Recognition of a Gemmiger formicilis GTPase by a nanobody

A phenylalanine beside the target's N terminus stood out in the modelled site, surrounded by residues from two of the nanobody's binding loops. The target was a G3E-family GTPase from Gemmiger formicilis, possibly a single domain of it.

Target sequence: MFTSWGHETAHKYSHDELESILTTLDSGEYGAVLRAKGIVDGGDTWYEFDMVPGEHEIRTCGPDVTGKVCVIGSQLKEHEVEELFHA

Starting nanobody: QVQLQESGGGLVQPGGSLRLSCAASGSLSEDDILGWYRQAPGKQREQVATIFGVGLTEYADSVKGRFTISRDNAKNTVYLQMNSLKPEDTAVYYCNAGRYDLFRGRSESWGQGTQVTVSS

The predicted pose of the binder on its target:
Amino acid sequence: MFTSWGHETAHKYSHDELESILTTLDSGEYGAVLRAKGIVDGGDTWYEFDMVPGEHEIRTCGPDVTGKVCVIGSQLKEHEVEELFHA
Amino acid sequence: QVQLQESGGGLVQPGGSLRLSCAASGSLSEDDILGWYRQAPGKQREQVATIFGVGLTEYADSVKGRFTISRDNAKNTVYLQMNSLKPEDTAVYYCNAGRYDLFRGRSESWGQGTQVTVSS
Repeated sequence: MFTSWGHETAHKYSHDELESILTTLDSGEYGAVLRAKGIVDGGDTWYEFDMVPGEHEIRTCGPDVTGKVCVIGSQLKEHEVEELFHA
Repeated sequence: QVQLQESGGGLVQPGGSLRLSCAASGSLSEDDILGWYRQAPGKQREQVATIFGVGLTEYADSVKGRFTISRDNAKNTVYLQMNSLKPEDTAVYYCNAGRYDLFRGRSESWGQGTQVTVSS
């Protein structure tokens, strides 16, 4: 059944790291992911990402107080998703 | 915070149909997970159907093919069409809206429930 997982994160993500995380979520390894989105600290800049099955986008954006991520899906392995994001 | 109000329950014969409605007091987001749950006397509340986005749905095995969840975004309303009703479907049916807002965190709202009784 559909659930959501969400977390604040102080981790700094490179573009390559975000690309890898979103690709892994899309693989189905951690459950059937239907949406992932977030605003995170990338070090030199901040990133905004949005993912649906089969596609994702990562854009630069202005800073926020803390990074925030969420994942919506079915049968999510939430602990493993948390570890994937280093949250 | 969203307030939910169910309607449409009642007494129906086996094989009959009912349509439940759940009106929301505020705007529903495409990121909301909306659903119907039910609780029979002496049993735990169980998930019946959920809907996400513009029409992604999941159903409990016991209702697949008989029940259909839908939403009308213009009316901020979620529906449960119940066909081929069985005595085992007798329960209080609850509407639920779950949301994870990146800025406000997780929130969840339940309606008050509406009784569905399937009896000859």

All structures and outcomes here came from computation, with rankings set by predicted interface scores and not by measured affinities. Numbering is sequential along each chain and follows no antibody scheme. Each mutant was made from, and compared with, the best design so far, called the reference.

1. L56M ranked about the same as the starting design, which remained the reference. In CDR2, methionine lay against target F2 and L34 just as leucine had, suggesting that either hydrophobic side chain suited this patch. Elsewhere, binder R106 lost a hydrogen bond to target S4.

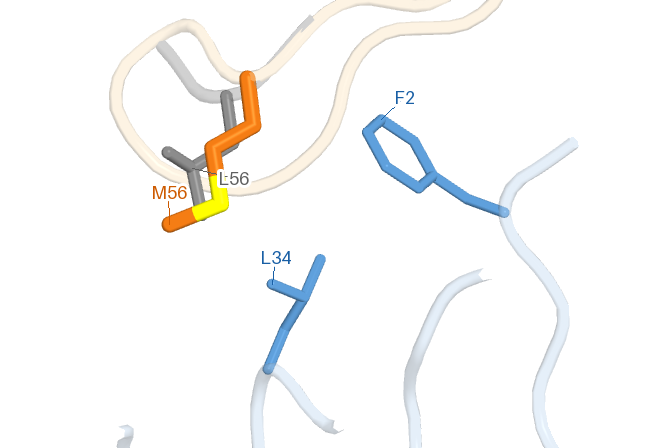
L56M beside target F2 and L34, with the old side chain in gray, the new one in orange and target residues in blue. Dashes in these pictures mark polar contacts in a single prediction; the discussion ignores those that don't recur across predictions.

2. D31E, E58G and L102Y together were predicted to weaken binding. In the reference, D31 formed salt bridges with target R35 and K37, E58 hydrogen-bonded to target S74 and the backbone of M1 and F2, and L102 nestled among target K37, G38, K68, V69 and C70. The mutant could not be placed reliably, and no single substitution could be blamed.

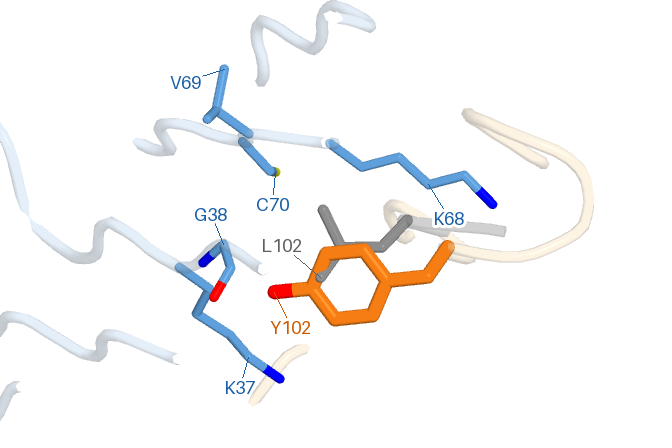
L102Y among target K37, G38, K68, V69 and C70.

3. L102A ranked worse. The leucine in CDR3 had spanned two target strands, at K37–G38 and K68–C70. Alanine was probably too short to fill that space, although the mutant's binding position was too uncertain to confirm this.

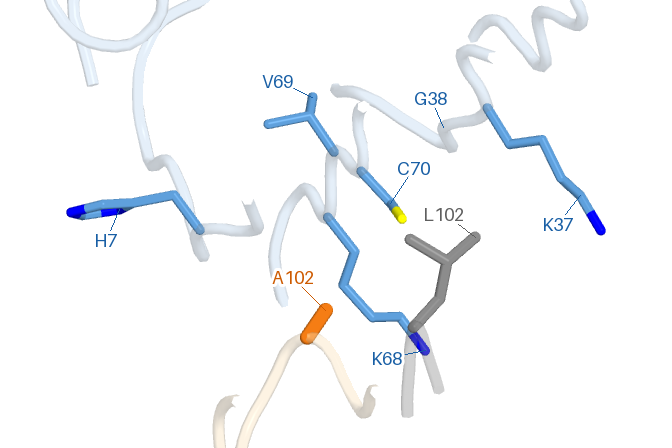
L102A with target H7, K37, G38 and K68–C70.

4. With I51Y and Y100S, predicted affinity decreased. Binder I51 had only grazed target F2, whereas Y100 had covered target G6 and C70 and hydrogen-bonded to the backbone of H7. No dependable complex emerged, and either the loss of a ring at 100 or the added bulk at 51 could have been responsible.

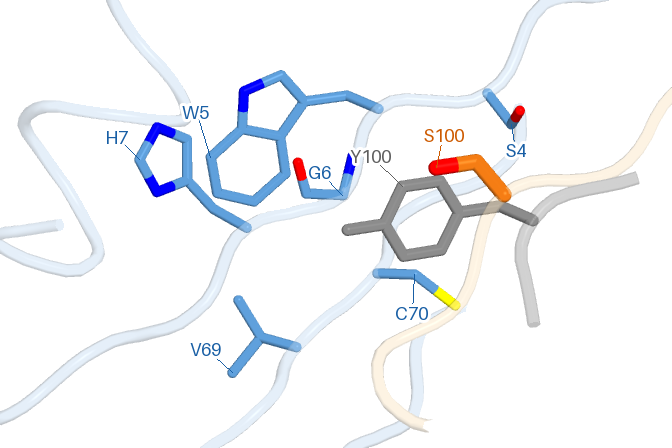
Y100S, laid onto the reference pose, with target S4–H7, V69 and C70.

5. The F52L mutant was expected to be a weaker binder. The phenylalanine in CDR2 had touched target F2, L34, R35 and I72. Leucine kept the hydrophobic character but yielded no trustworthy arrangement, suggesting that the broad, flat ring mattered.

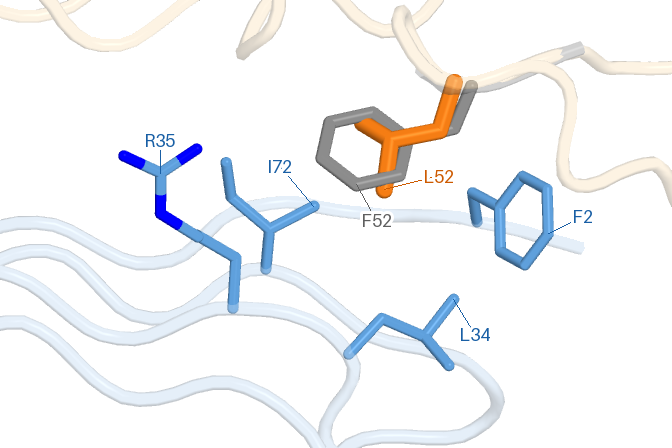
F52L with target F2, L34, R35 and I72.

6. D31Y was inferior by the score. The aspartate in CDR1 had paired with target R35 and K37 while resting against I72. A bulky, neutral tyrosine could not supply those salt bridges, a likely cause, though its own contacts remained unresolved.

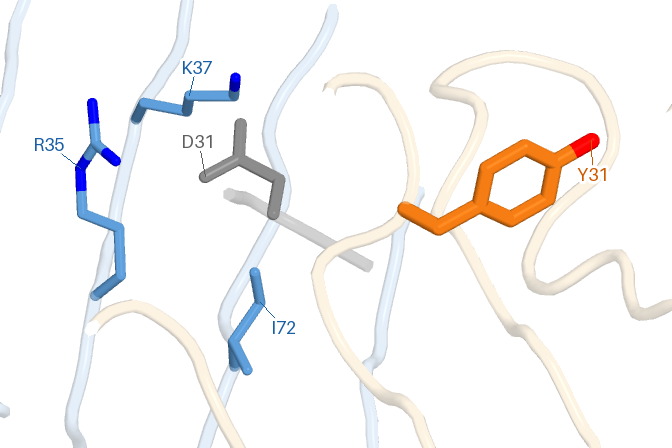
D31Y, superimposed on the reference pose, with target R35, K37 and I72.

7. The combination of E58V, L102E and R106Q ranked worse. It removed the carboxylate that held the target's N-terminal backbone, put a charge in leucine's place near target V69 and C70, and replaced the arginine bonded to target S4. Any of these might have hurt, and the mutant's placement was uncertain.

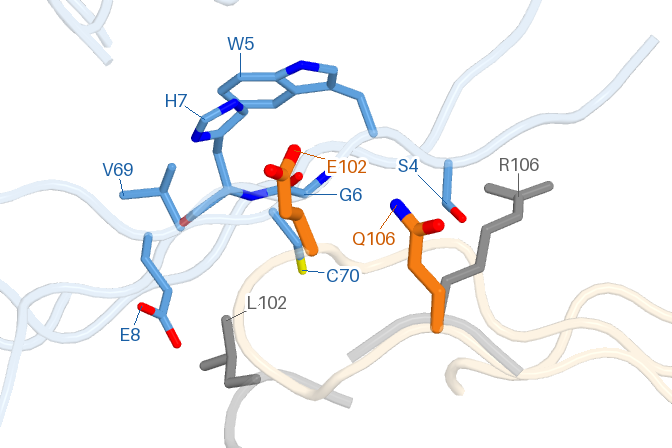
L102E and R106Q, laid onto the reference pose, with target S4–E8, V69 and C70.

8. L56E with F103K left predicted affinity essentially unchanged, and neither was kept. Glutamate still lay against target F2 and L34, so position 56 appeared tolerant. Binder F103 had skimmed target I39, D64 and K68, while the lysine made a backbone hydrogen bond with K68. Elsewhere, binder L102 lost touch with target C70, and binder R106 lost a hydrogen bond to target S4.

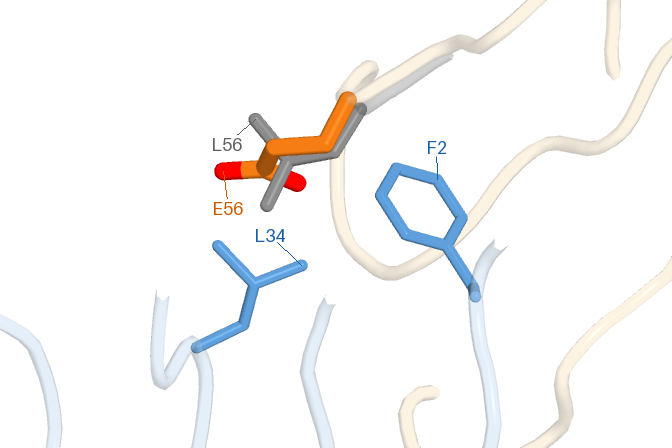
L56E beside target F2 and L34.

9. T50A with F103Y was predicted to strengthen binding, and this mutant became the reference. Alanine settled against target F2, which threonine had scarcely reached. Tyrosine leaned on target K68 and hydrogen-bonded to D64, presumably through its added hydroxyl. Both changes were plausible contributors, but neither was tested alone.

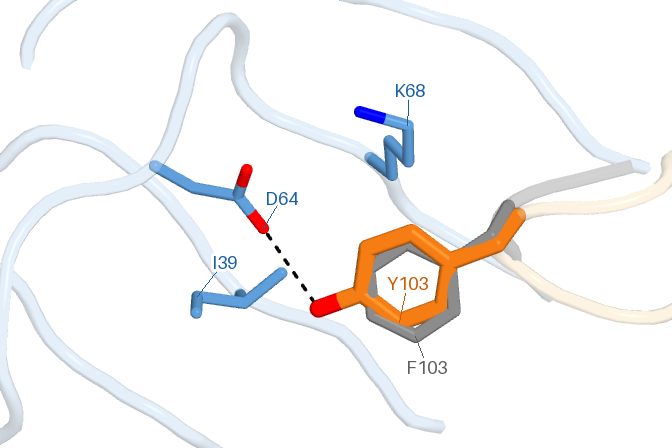
F103Y with target I39, D64 and K68.

10. G98R ranked better and was carried forward. Glycine at this CDR3 position had made no lasting contact, whereas arginine reached the backbone of target F2. The hydrogen bond from this long donor apparently outweighed the loss of the one between binder E58 and target S74.

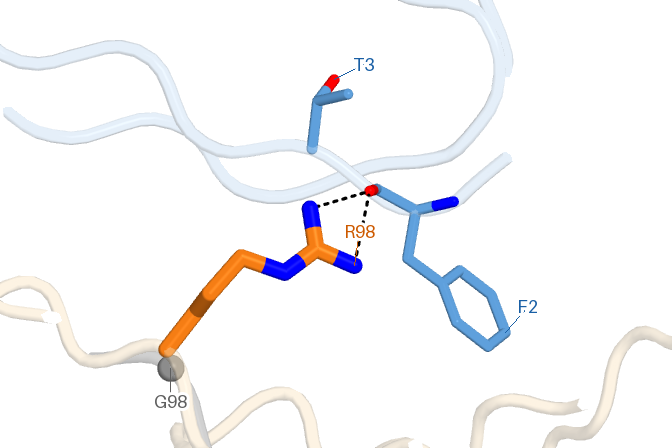
G98R beside target F2 and T3.

11. Predicted affinity decreased with D31N. Asparagine hydrogen-bonded to target R35 and touched I72, and binder L102 regained target C70, but the salt bridges to target R35 and K37 were gone. Because asparagine is nearly the size of aspartate, this result pointed to a need for negative charge, consistent with D31Y.

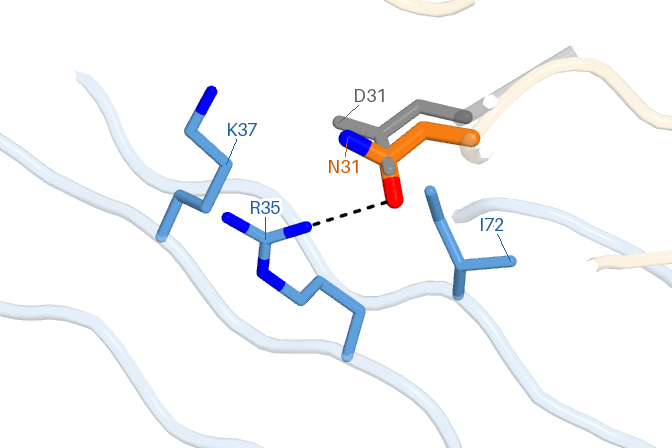
D31N with target R35, K37 and I72.

12. The mutant bearing E58D, Y103N and R106Q was inferior by the score. The shorter acid at 58 kept its hydrogen bond to the backbone of target M1 but lost that to F2. Asparagine at 103 bonded to target K68 instead of D64, and glutamine at 106 gave up the backbone bond to target S4. All three side chains were shorter, so lost reach may have been the common problem.

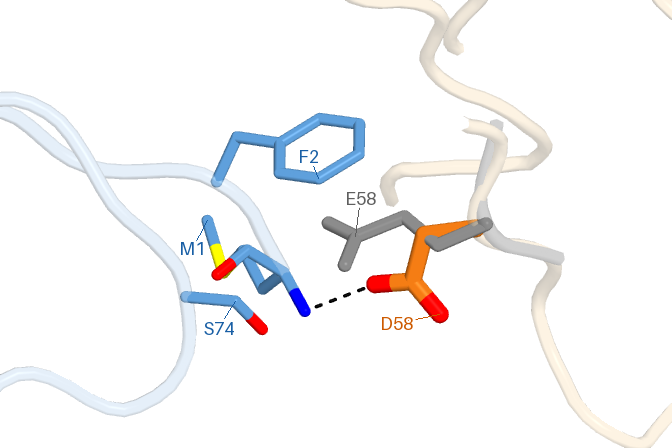
E58D with target M1, F2 and S74.

13. I51V ranked level with the reference and was not retained. Both side chains only brushed target F2, so a missing methyl group probably mattered little. Binder L102 recovered its contact with target C70, without evident benefit.

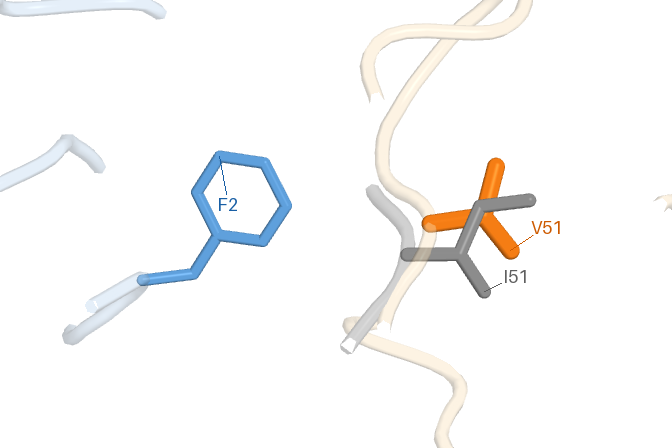
I51V near target F2.

14. E58D with R106E was predicted to weaken binding. Aspartate again missed the backbone of target F2, and it no longer rested against M1, although that hydrogen bond survived. Glutamate, lacking arginine's donor groups, lost the bond to the backbone of target S4. The cost could not be divided between the two substitutions.

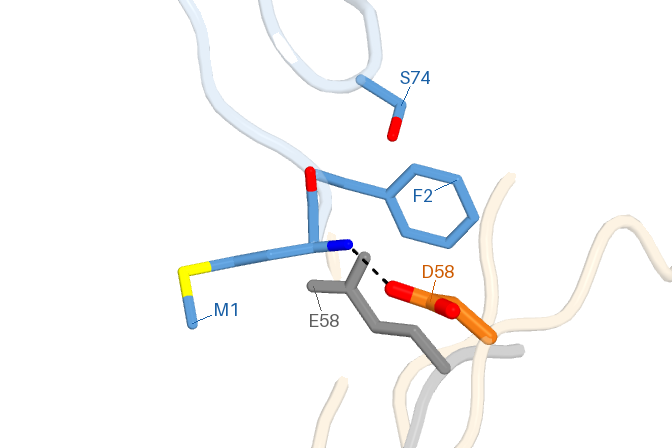
E58D beside target M1, F2 and S74.

15. Y100L made no appreciable difference to predicted affinity, and tyrosine stayed. Leucine lost the hydrogen bond to the backbone of target H7 but still covered G6 and C70 and also reached S4, while binder L102 regained target C70. Nonpolar contact seemed able to stand in for the ring and its bond.

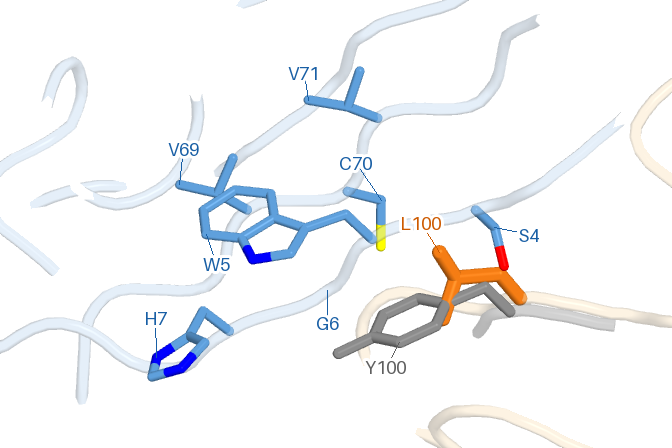
Y100L with target S4–H7 and V69–V71.

16. Y100H was superior by the score and entered the reference. Histidine also gave up the bond to target H7, but it lay along S4, W5, G6 and C70 and hydrogen-bonded to S4. Binder L102 again touched target C70, as it had with Y100L. The advantage therefore more likely came from a compact ring that combined close fit with polar bonding.

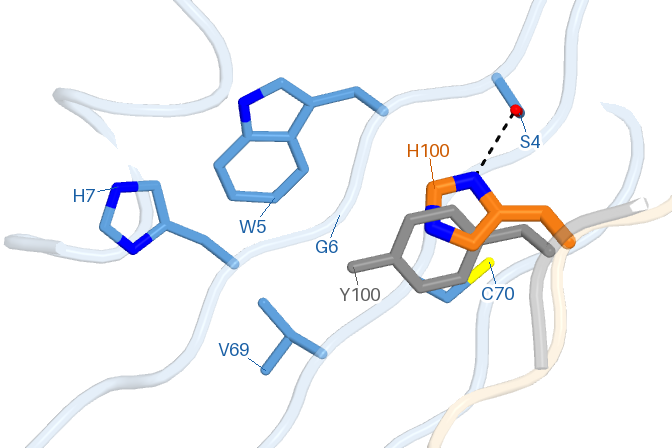
Y100H with target S4–H7, V69 and C70.

17. E30D, V54R and L56I gave a mutant expected to be a stronger binder, and all three were kept. Positions 30 and 54 made no persistent target contact before or after. Isoleucine touched both target F2 and L34, where leucine by then touched only L34, and binder F52 regained contact with target R35. Closer packing may have helped, but the contacts could not explain any contribution from the other two substitutions.

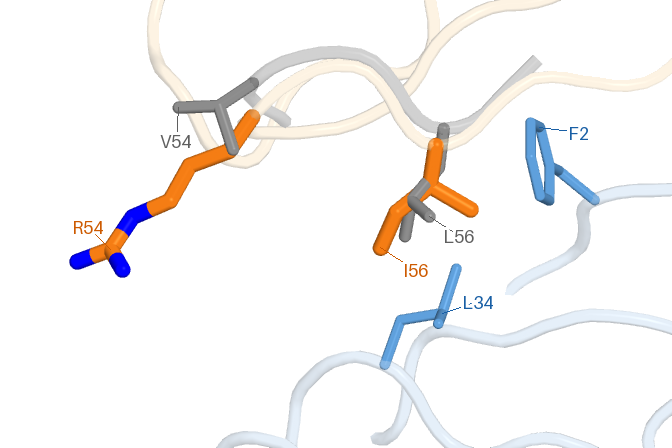
L56I and V54R with target F2 and L34.

18. D31E, I33Q and E58F together ranked far worse. In the reference, D31 paired with target R35 and K37, I33 sat against target F2, T3 and I72, and E58 held the target's N-terminal backbone. The mutant lengthened the first, made the second polar and stripped the third of its carboxylate. It could not be positioned with confidence, so the share of each remained unknown.

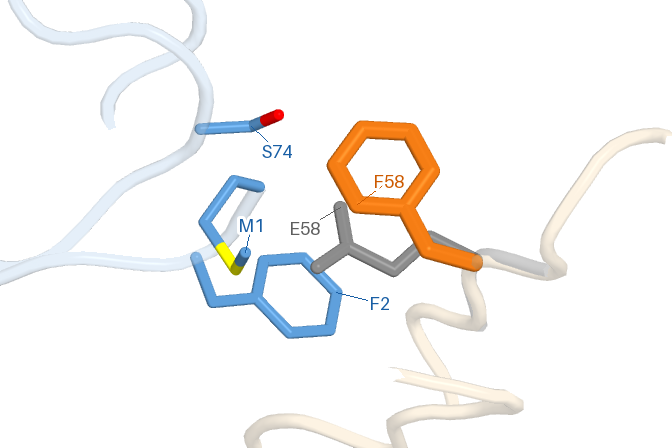
E58F, laid onto the reference pose, with target M1, F2 and S74.

The best design overall was mutant 17, carrying E30D, T50A, V54R, L56I, G98R, Y100H and F103Y. It ranked far better than the start, and its interface was predicted with moderate confidence.

Final nanobody: QVQLQESGGGLVQPGGSLRLSCAASGSLSDDDILGWYRQAPGKQREQVAAIFGRGITEYADSVKGRFTISRDNAKNTVYLQMNSLKPEDTAVYYCNARRHDLYRGRSESWGQGTQVTVSS

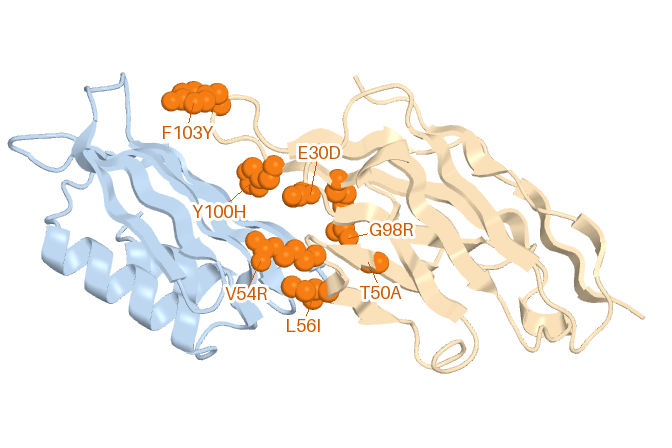
The final complex, with the target in pale blue, the binder in pale orange and side chains that differ from the start as orange spheres.

The predictions favored a binder that surrounded target F2 with nonpolar side chains, namely I33, A50, aromatic F52 and I56, although position 56 tolerated variety. They also favored long polar residues, E58, R98 and R106, that could hydrogen-bond to the backbone of target M1, F2 and S4. Target R35 and K37 were best met by aspartate at binder position 31. In CDR3, the preferred set included histidine at 100 along target S4 and W5, leucine at 102 across two target strands, and tyrosine at 103 reaching target D64.

Single substitutions argued most directly against neutralizing binder D31, exchanging the F52 ring for leucine or trimming L102 to alanine. Replacing binder I33, E58 or R106 was also disfavored by the predictions, though only in mutants that carried other changes.